User: The target is a bacterial arsenate reductase: MAVNQEEGQRMVSDITSLRPKGRQPRGVVTLYHNPDCSTSRRALALIEASGEVPVVIEYLKTPPSSSRLKSLAREMGIPVRGLLRKKETVYAEHDLDDPKWSDDDLLGFVVQYPRLLERPIVETPNGARICRPAELVLDLLTYMNP

The starting antibody Fv, numbered sequentially along each chain, is: VH: QVQLVQSGAEVKKPGESVKVSCKASGYRFSRNLNHWVRQAPGQGLEWMGWILPIFDKAQYNEKFKGRVTITADKSTSTAYMELSSLRSEDTAVYYCARENEDTSYWGQGTTVTVSS VL: DIQMTQSPSSLSASVGDRVTITCKASQNNDDDVAWYQQKPGKAPKLLISSDNTLQSGVPSRFSGSGSGTDFTLTISSLQPEDFATYFCQQEDVFADTFGQGTKVEIK

Predicted structure:
């Protein structure tokens, strides 16, 4: 008889994985991380200083899906174009400022060129943000309200 | 207006300790890193550590290996840096700073002179 | 630890000159470096943040560039008030690291 190895682990996570996409389980902190980026490393350090153990997604290695990215943008309350790093060479090369590009087009570019994704992105039960500066992550951590 | 006001100059003998205060105003003290940086005469800037007051969490430059302690009092919005077992090479101006990617605010500096 | 090496250690230039100061990091970083100006007897002042943003009140003659390990501060037309020492800085989780400084003297 196979014992469910998830029994007792991240019970909140298991329950909330049955919810619509775009919402995290209660009590889970997710960091979309580039370890070569100092702002991203600082955000990680701040989350750890709060006592949280985040789920770390190295998006350059494991890019989020188009639908996940669209959900993050909606959760942040920003347009899809707001997820993109304008400093990237590929942004100018493809004229991604041009309004001819639909949200789905822009998401396609991010999936093809993951360096286009602005970082760090932090998602908690309190919402999601691009944390630049990294200290914005502190607003997403519920137990820090003295 | 953001202000960081440090305690006054100190003259110390080798082996003693010094504790420099940094009173902050004009921003959310508890939710910002408070950095400490020193500058020996004619030399560059040397980072000593930071504290994040909301979690009472500090990080130190390994060079100081247990000689530095950084603390914060959230009720007074004041950070403290204590350097123990002073040596003549610890003679420097000590700065506190509030830094993030968008802004940088520095205290006026505290001169610590270590002489026999 | 990241180490930042600036060059030159000092330079002399005339008002109106284009001045460049370089900073080399011992490790690659995906962001730019921050640049500080320090005048004698004063605390350092942030000119350009590590996301390459010119700080409020800083004249547009100051700019930063570079990527990877090689970074440059440029003053496009040197002014008398630009006499100072300039530092680059990279933030790391375990340490902030400053370059050793470049003193700019007006001829």
């Amino acid at each position: 008889m196979a014992v469910n190895q998830e029994e007792g682990q991240r019970m909140v996570s298991d329950i909330t994985s049955l919810r619509p996409k775009g919402r995290q389980p209660r009590g889970v902190v997710t960091l979309y991380h580039n370890p070569d980026c100092s702002t991203s490393r600082r955000a990680l350090a701040l989350i750890e200083a709060s006592g949280e153990v985040p789920v770390v997604i190295e998006y350059l290695k494991t890019p989020p899906s188009s639908s996940r990215l669209k959900s993050l943008a909606r959760e942040m309350g920003i347009p899809v174009r707001g997820l993109l790093r304008k400093k990237e060479t590929v942004y100018a090369e493809h004229d991604l400022d041009d309004p001819k590009w639909s949200d789905d087009d822009l998401l396609g570019f991010v999936v093809q060129y993951p360096r286009l994704l602005e970082r760090p992105i932090v998602e908690t039960p309190n919402g999601a943000r691009i944390c630049r500066p990294a200290e914005l992550v502190l607003d997403l951590l519920t137990y820090m309200n003295p | 207006q953001v202000q960081l006001v440090q305690s006054g100059a100190e003259v110390k003998k080798p082996g003693e300790s010094v504790k420099v205060s940094c009173k902050a105003s004009g921003y959310r003290f508890s939710r910002n890193l408070n950095h400490w940086v020193r500058q020996a005469p004619g030399q560059g800037l040397e980072w000593m550590g930071w504290i994040l007051p909301i979690f009472d969490k500090a990080q130190y430059n390994e060079k100081f290996k247990g000689r530095v302690t950084i603390t914060a009092d959230k009720s007074t919005s004041t950070a403290y840096m204590e350097l123990s077992s002073l040596r003549s090479e610890d003679t420097a101006v000590y700065y506190c700073a509030r830094e993030n990617e968008d802004t940088s605010y520095w205290g006026q500096g505290t001169t610590v002179t270590v002489s026999s | 630890d990241i180490q930042m090496t600036q060059s030159p250690s000092s330079l002399s230039a005339s008002v109106g000159d284009r001045v460049t100061i370089t900073c080399k990091a011992s490790q690659n970083n995906d962001d730019d470096v921050a640049w500080y100006q320090q005048k004698p007897g004063k605390a350092p002042k942030l000119l350009i943040s590590s996301d390459n943003t010119l700080q409020s009140g800083v004249p547009s003659r100051f700019s930063g560039s570079g990527s990877g390990t090689d970074f440059t501060l440029t003053i496009s037309s040197l002014q008398p008030e630009d006499f100072a020492t300039y530092f680059c800085q990279q933030e790391d989780v375990f340490a902030d690291t400053f370059g050793q400084g470049t003193k700019v003297e007006i001829k």

Reply: Every structure and effect discussed here is predicted, and none is measured.

User: As a first step, I'm planning to introduce heavy-chain R31N/K57L with light-chain D31P. What happens to predicted binding?

Reply: Heavy-chain Arg31 forms a salt bridge with target Asp139 and a hydrogen bond with Asn145, while heavy-chain Lys57 rests against target Ala49. Light-chain Asp31 pairs with target Arg119 and Arg132. Predicted binding decreases, so the start remains the working design. The variant cannot be placed reliably on the target. Lost charge pairing may contribute, but no single substitution can be blamed.

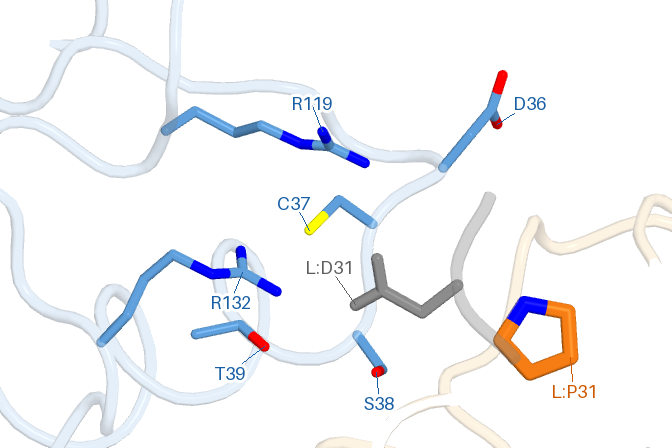
Light-chain D31P is overlaid on the earlier pose near target Asp36, Arg119 and Arg132, with the old side chain gray, the new one orange and target residues blue. Only one of the repeated predictions is pictured each time, with dashes for its possible hydrogen bonds; the text follows the consensus of the predictions, so the two can differ.

User: Is heavy-chain N32Y predicted to bind better or worse than the working design?

Reply: Heavy-chain Asn32 has no consistent target contact. Predicted binding is about the same, and the substitution is not kept. The tyrosine only grazes target Glu135, apparently adding little, and light-chain Asp30 loses its packing against target Asp36.

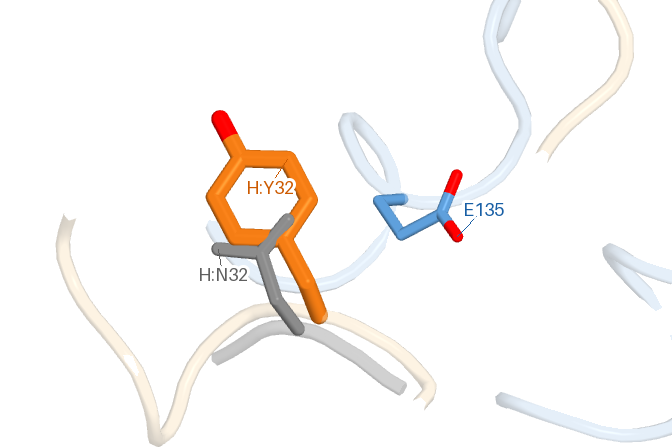
Heavy-chain N32Y is shown with target Glu135.

User: Does heavy-chain R28I with light-chain D31N/N52S improve or worsen predicted binding?

Reply: Heavy-chain Arg28 pairs with target Asp139, light-chain Asp31 pairs with target Arg119 and Arg132, and light-chain Asn52 brushes target Lys87. The combination worsens predicted binding and is dropped. No dependable pose emerges. Neutralizing salt-bridging side chains is a plausible cause, though the individual effects cannot be separated.

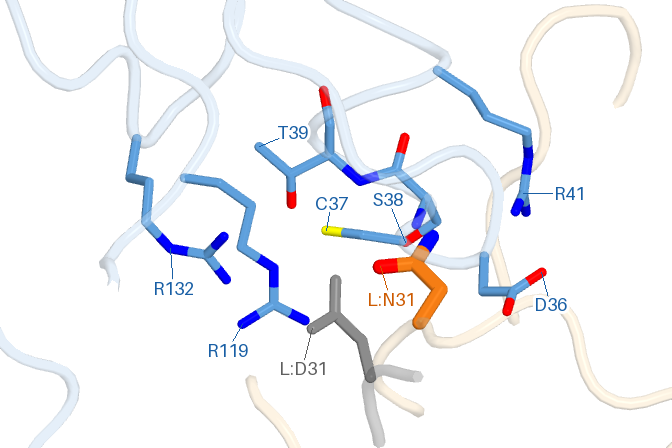
Light-chain D31N is overlaid on the earlier pose near target Ser38, Arg119 and Arg132.

User: Is heavy-chain R31D predicted to bind more strongly?

Reply: Heavy-chain Arg31 engages target Asp139 and Asn145. No, predicted binding is comparable, and arginine stays. The aspartate lightly contacts target Leu138 and Thr142. Heavy-chain Glu101 stops packing against target Thr39, and light-chain Glu91 approaches the similarly charged target Glu135. Tolerance of a charge reversal suggests that this arginine's salt bridge contributes little.

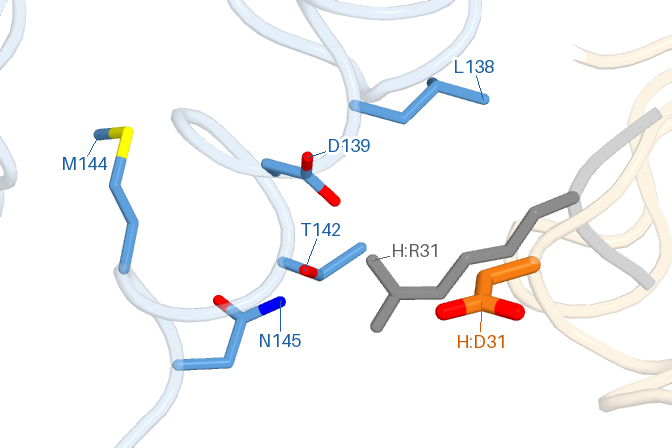
Heavy-chain R31D is shown with target Leu138, Asp139, Thr142 and Asn145.

User: If the working design acquires light-chain D92F, which direction would modelled binding move?

Reply: Light-chain Asp92 forms a salt bridge with target Arg41. Predicted binding moves upward, and D92F joins the working design. The phenylalanine lies against that same arginine. Light-chain Asp31 gives up its bridge to target Arg132, gaining contact with target Cys37 and a hydrogen bond to the Ser38 backbone. Arginine offers a flat charged group and a hydrocarbon stem, so a ring may suit it while costing less to remove from water than a carboxylate.

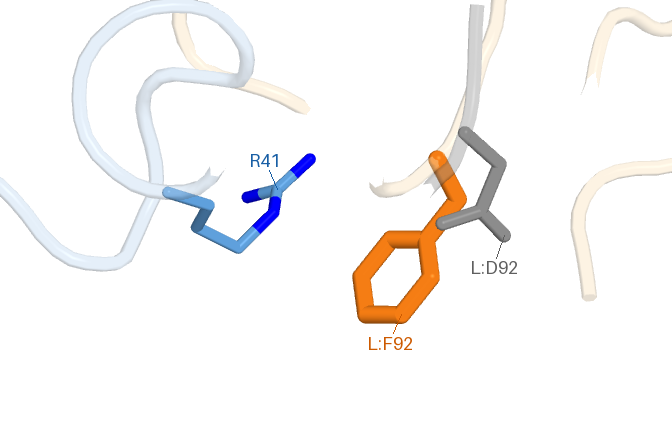
Light-chain D92F is shown with target Arg41, with both binders overlaid in the variant's pose.

User: Indicate whether heavy-chain E101S raises, lowers or preserves predicted binding.

Reply: Heavy-chain Glu101, in CDR-H3, hydrogen-bonds to target Thr39 and packs against Thr39 and Pro133, although it lies near the acidic Glu135. Serine lowers predicted binding, so glutamate stays. The serine only skims target Pro133, and the pose shifts. Light-chain Asp31 loses its new contacts with target Cys37 and Ser38, and light-chain Asp51 loses a backbone hydrogen bond to target Lys87. Serine is probably too short to preserve this arrangement.

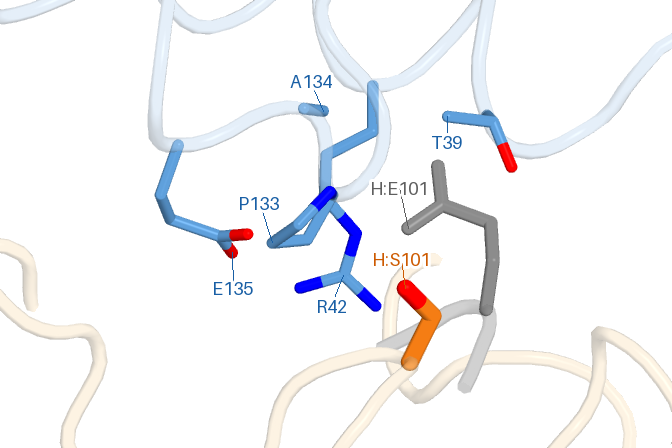
Heavy-chain E101S is shown with target Thr39, Arg42, Pro133 and Glu135.

User: I'm planning to introduce heavy-chain L52E. What is expected to happen to binding?

Reply: Heavy-chain Leu52, in CDR-H2, sits against target Leu138. Predicted binding decreases sharply, and leucine stays. There is no trustworthy pose to inspect, but a charge is likely costly beside the nonpolar patch of target Leu46, Ala49 and Leu138.

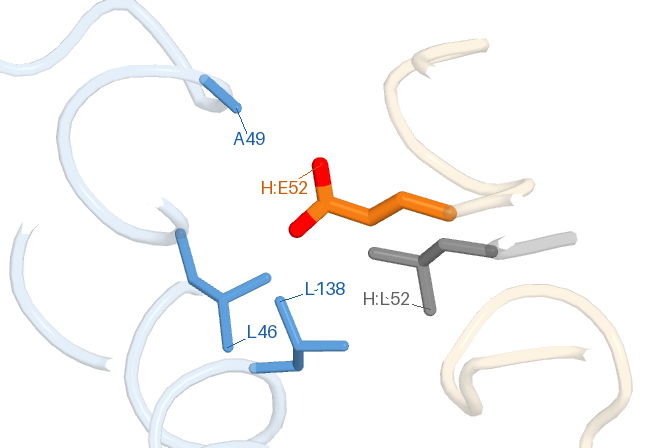
Heavy-chain L52E is shown with target Leu46, Ala49 and Leu138.

User: Would light-chain D30E be expected to bind better or worse than the working design?

Reply: Light-chain Asp30, in CDR-L1, hydrogen-bonds to target Asn34, meets Asp36 through packing and a backbone hydrogen bond, and holds Arg119 through a salt bridge and a backbone hydrogen bond. Predicted binding is about the same, so aspartate stays. Glutamate keeps most of these contacts, which may explain the tolerance. It does lose the backbone bond to target Arg119 and bring its charge near Asp36, and light-chain Asp51 loses its backbone bond to target Lys87.

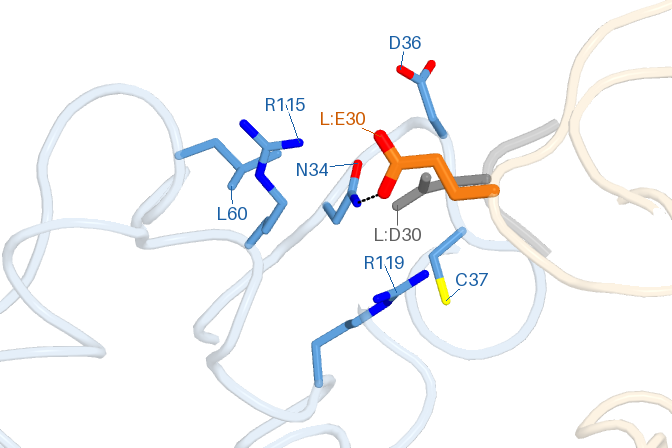
Light-chain D30E is shown with target Asn34, Asp36, Arg115 and Arg119.

User: Can you tell me whether heavy-chain L33Y improves or worsens computed binding?

Reply: Heavy-chain Leu33, in CDR-H1, scarcely reaches target Glu135. Tyrosine improves predicted binding and is carried forward. It packs against target Arg42 and Glu135, and the pose shifts, pairing light-chain Asp51 with target Arg132 and bringing light-chain Phe94 against target Arg41. A longer, aromatic side chain with a polar tip probably fits this charged surface better, and the contacts gained elsewhere may also help.

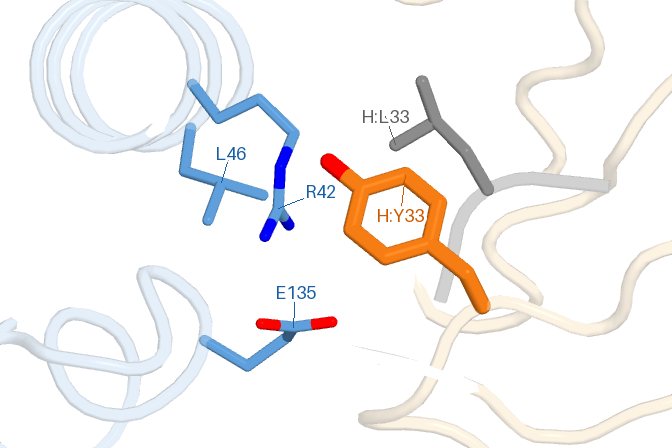
Heavy-chain L33Y is shown with target Arg42, Leu46 and Glu135.

User: Is heavy-chain E99I predicted to bind more strongly?

Reply: Heavy-chain Glu99, in CDR-H3, has only marginal contact with target Glu135. No, predicted binding is comparable, and the substitution is set aside. Isoleucine is just as peripheral. Light-chain Asn29 and Glu91 gain contacts with target Ser38, light-chain Asp31 trades its hydrogen bonds to that serine for a salt bridge with target Lys87, and light-chain Phe94 leaves target Arg41. These changes may roughly cancel.

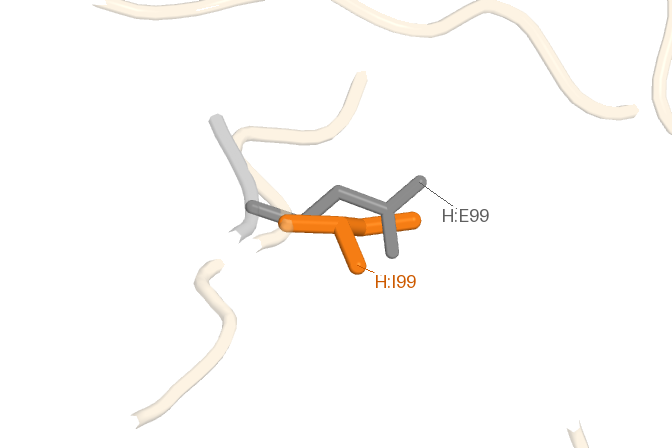
Heavy-chain E99I is shown with no target residue close enough to draw.

User: If the working design acquires heavy-chain N32Y/A58T/T103D, which direction would predicted binding move?

Reply: Heavy-chain Asn32, Ala58 and Thr103 all lack persistent target contacts. Predicted binding moves upward, and all three substitutions enter the working design. Heavy-chain Tyr32 now packs against target Glu135, while the other two still make no lasting contact. The neighboring heavy-chain Tyr33, absent when N32Y appears alone in the second step, may help seat the ring. However, this step does not isolate any one substitution's contribution.

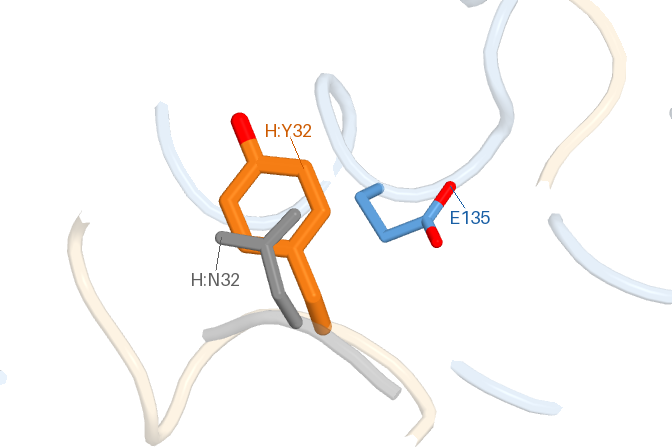
Heavy-chain N32Y is shown beside target Glu135.

User: Indicate whether light-chain D31H raises, lowers or preserves modelled binding.

Reply: Light-chain Asp31 now hydrogen-bonds to both the backbone and side chain of target Ser38. Histidine greatly lowers predicted binding and is discarded. It merely brushes target Arg85 in a shifted pose. Heavy-chain Tyr33 loses target Glu135, and light-chain Asn29 and Asp32 lose target Arg41 and Lys87, respectively. New packing of heavy-chain Leu52 on target Leu46 and light-chain Phe92 on target Arg42 does not appear to compensate. A compact carboxylate probably anchors CDR-L1 in a way the bulkier ring cannot.

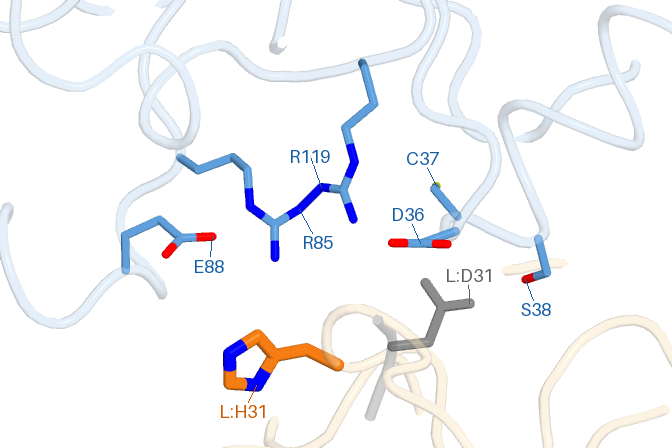
Light-chain D31H is shown with target Cys37, Ser38, Arg85 and Arg119.

User: I'm planning to introduce heavy-chain Y32D. What happens to predicted binding?

Reply: Heavy-chain Tyr32 rests against target Glu135. Predicted binding decreases steeply, so tyrosine stays. The variant has no reliable pose. Since asparagine is tolerated here in earlier designs, repulsion from target Glu135 probably matters beyond the loss of the ring.

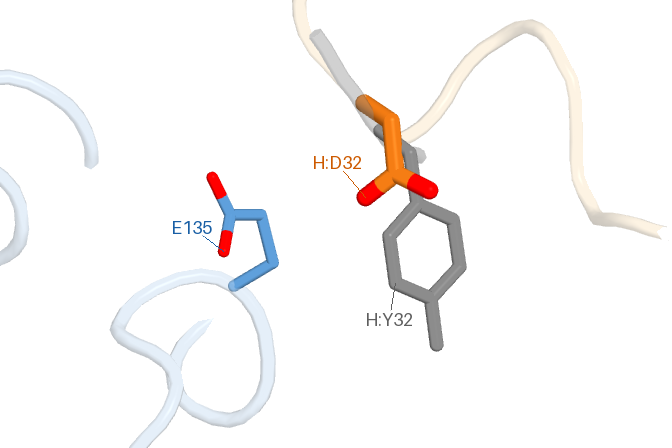
Heavy-chain Y32D is shown with target Glu135.

User: Is heavy-chain K57L/E99I with light-chain V33L predicted to bind better or worse than the working design?

Reply: Heavy-chain Lys57 and Glu99 just graze target Ala49 and Glu135, respectively, and light-chain Val33 has no stable target contact. Predicted binding is worse, so the working design stands. The replacements engage the target no more than the originals. Elsewhere, heavy-chain Arg31 gains a hydrogen bond to the target Leu138 backbone, and light-chain Asp31 gains contacts with target Ser38 and Arg41. Light-chain Asn29 loses its hydrogen bond to target Arg41, light-chain Asp51 its bridge to target Arg132, and light-chain Glu91 its packing against target Arg42. The effect seems indirect, and the contacts do not reveal which substitution causes it.

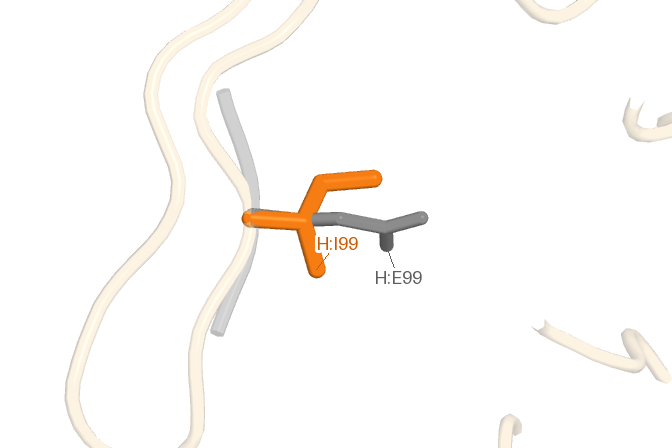
Heavy-chain E99I is shown without target residues, as none lies close enough.

User: Which design comes out best, and what does this target want from a binder?

Reply: The best carries heavy-chain N32Y/L33Y/A58T/T103D and light-chain D92F. It has a confidently modelled interface and is predicted to bind far better than the start: VH: QVQLVQSGAEVKKPGESVKVSCKASGYRFSRYYNHWVRQAPGQGLEWMGWILPIFDKTQYNEKFKGRVTITADKSTSTAYMELSSLRSEDTAVYYCARENEDDSYWGQGTTVTVSS VL: DIQMTQSPSSLSASVGDRVTITCKASQNNDDDVAWYQQKPGKAPKLLISSDNTLQSGVPSRFSGSGSGTDFTLTISSLQPEDFATYFCQQEFVFADTFGQGTKVEIK

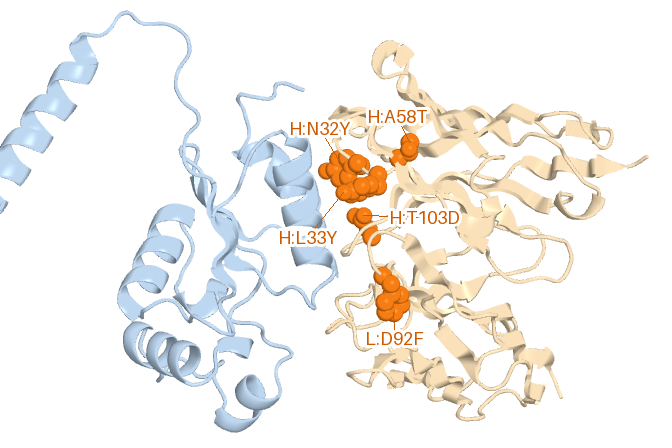
The whole final complex shows the target in pale blue, the binder in pale orange and side chains that differ from the start as orange spheres.

The predictions favor acidic light-chain residues facing the target's basic ones: Asp30 with target Arg115 and Arg119, Asp32 with target Lys87, Asp51 with target Arg132, and Glu91 with target Arg42. Light-chain position 30 also accepts glutamate, whereas every variant replacing light-chain Asp31, the partner of target Ser38, fares worse.

They also favor aromatic rings around target Arg41, Arg42 and Glu135, where heavy-chain Tyr32 and Tyr33 and light-chain Phe94 pack. Light-chain Phe92 helps when introduced, although it is not among the main final contacts. Heavy-chain Glu101 supplies the reach to target Thr39 and Pro133, and heavy-chain Phe55 covers the largely nonpolar surface of target Ala49, Ser50, Leu138 and Met144.

The predictions argue against acids at heavy-chain positions 32 and 52, serine at heavy-chain 101 and histidine at light-chain 31. Negative charge often appears useful where the target offers a base or a hydrogen-bond donor, and can be costly where it offers only a nonpolar surface or another acid.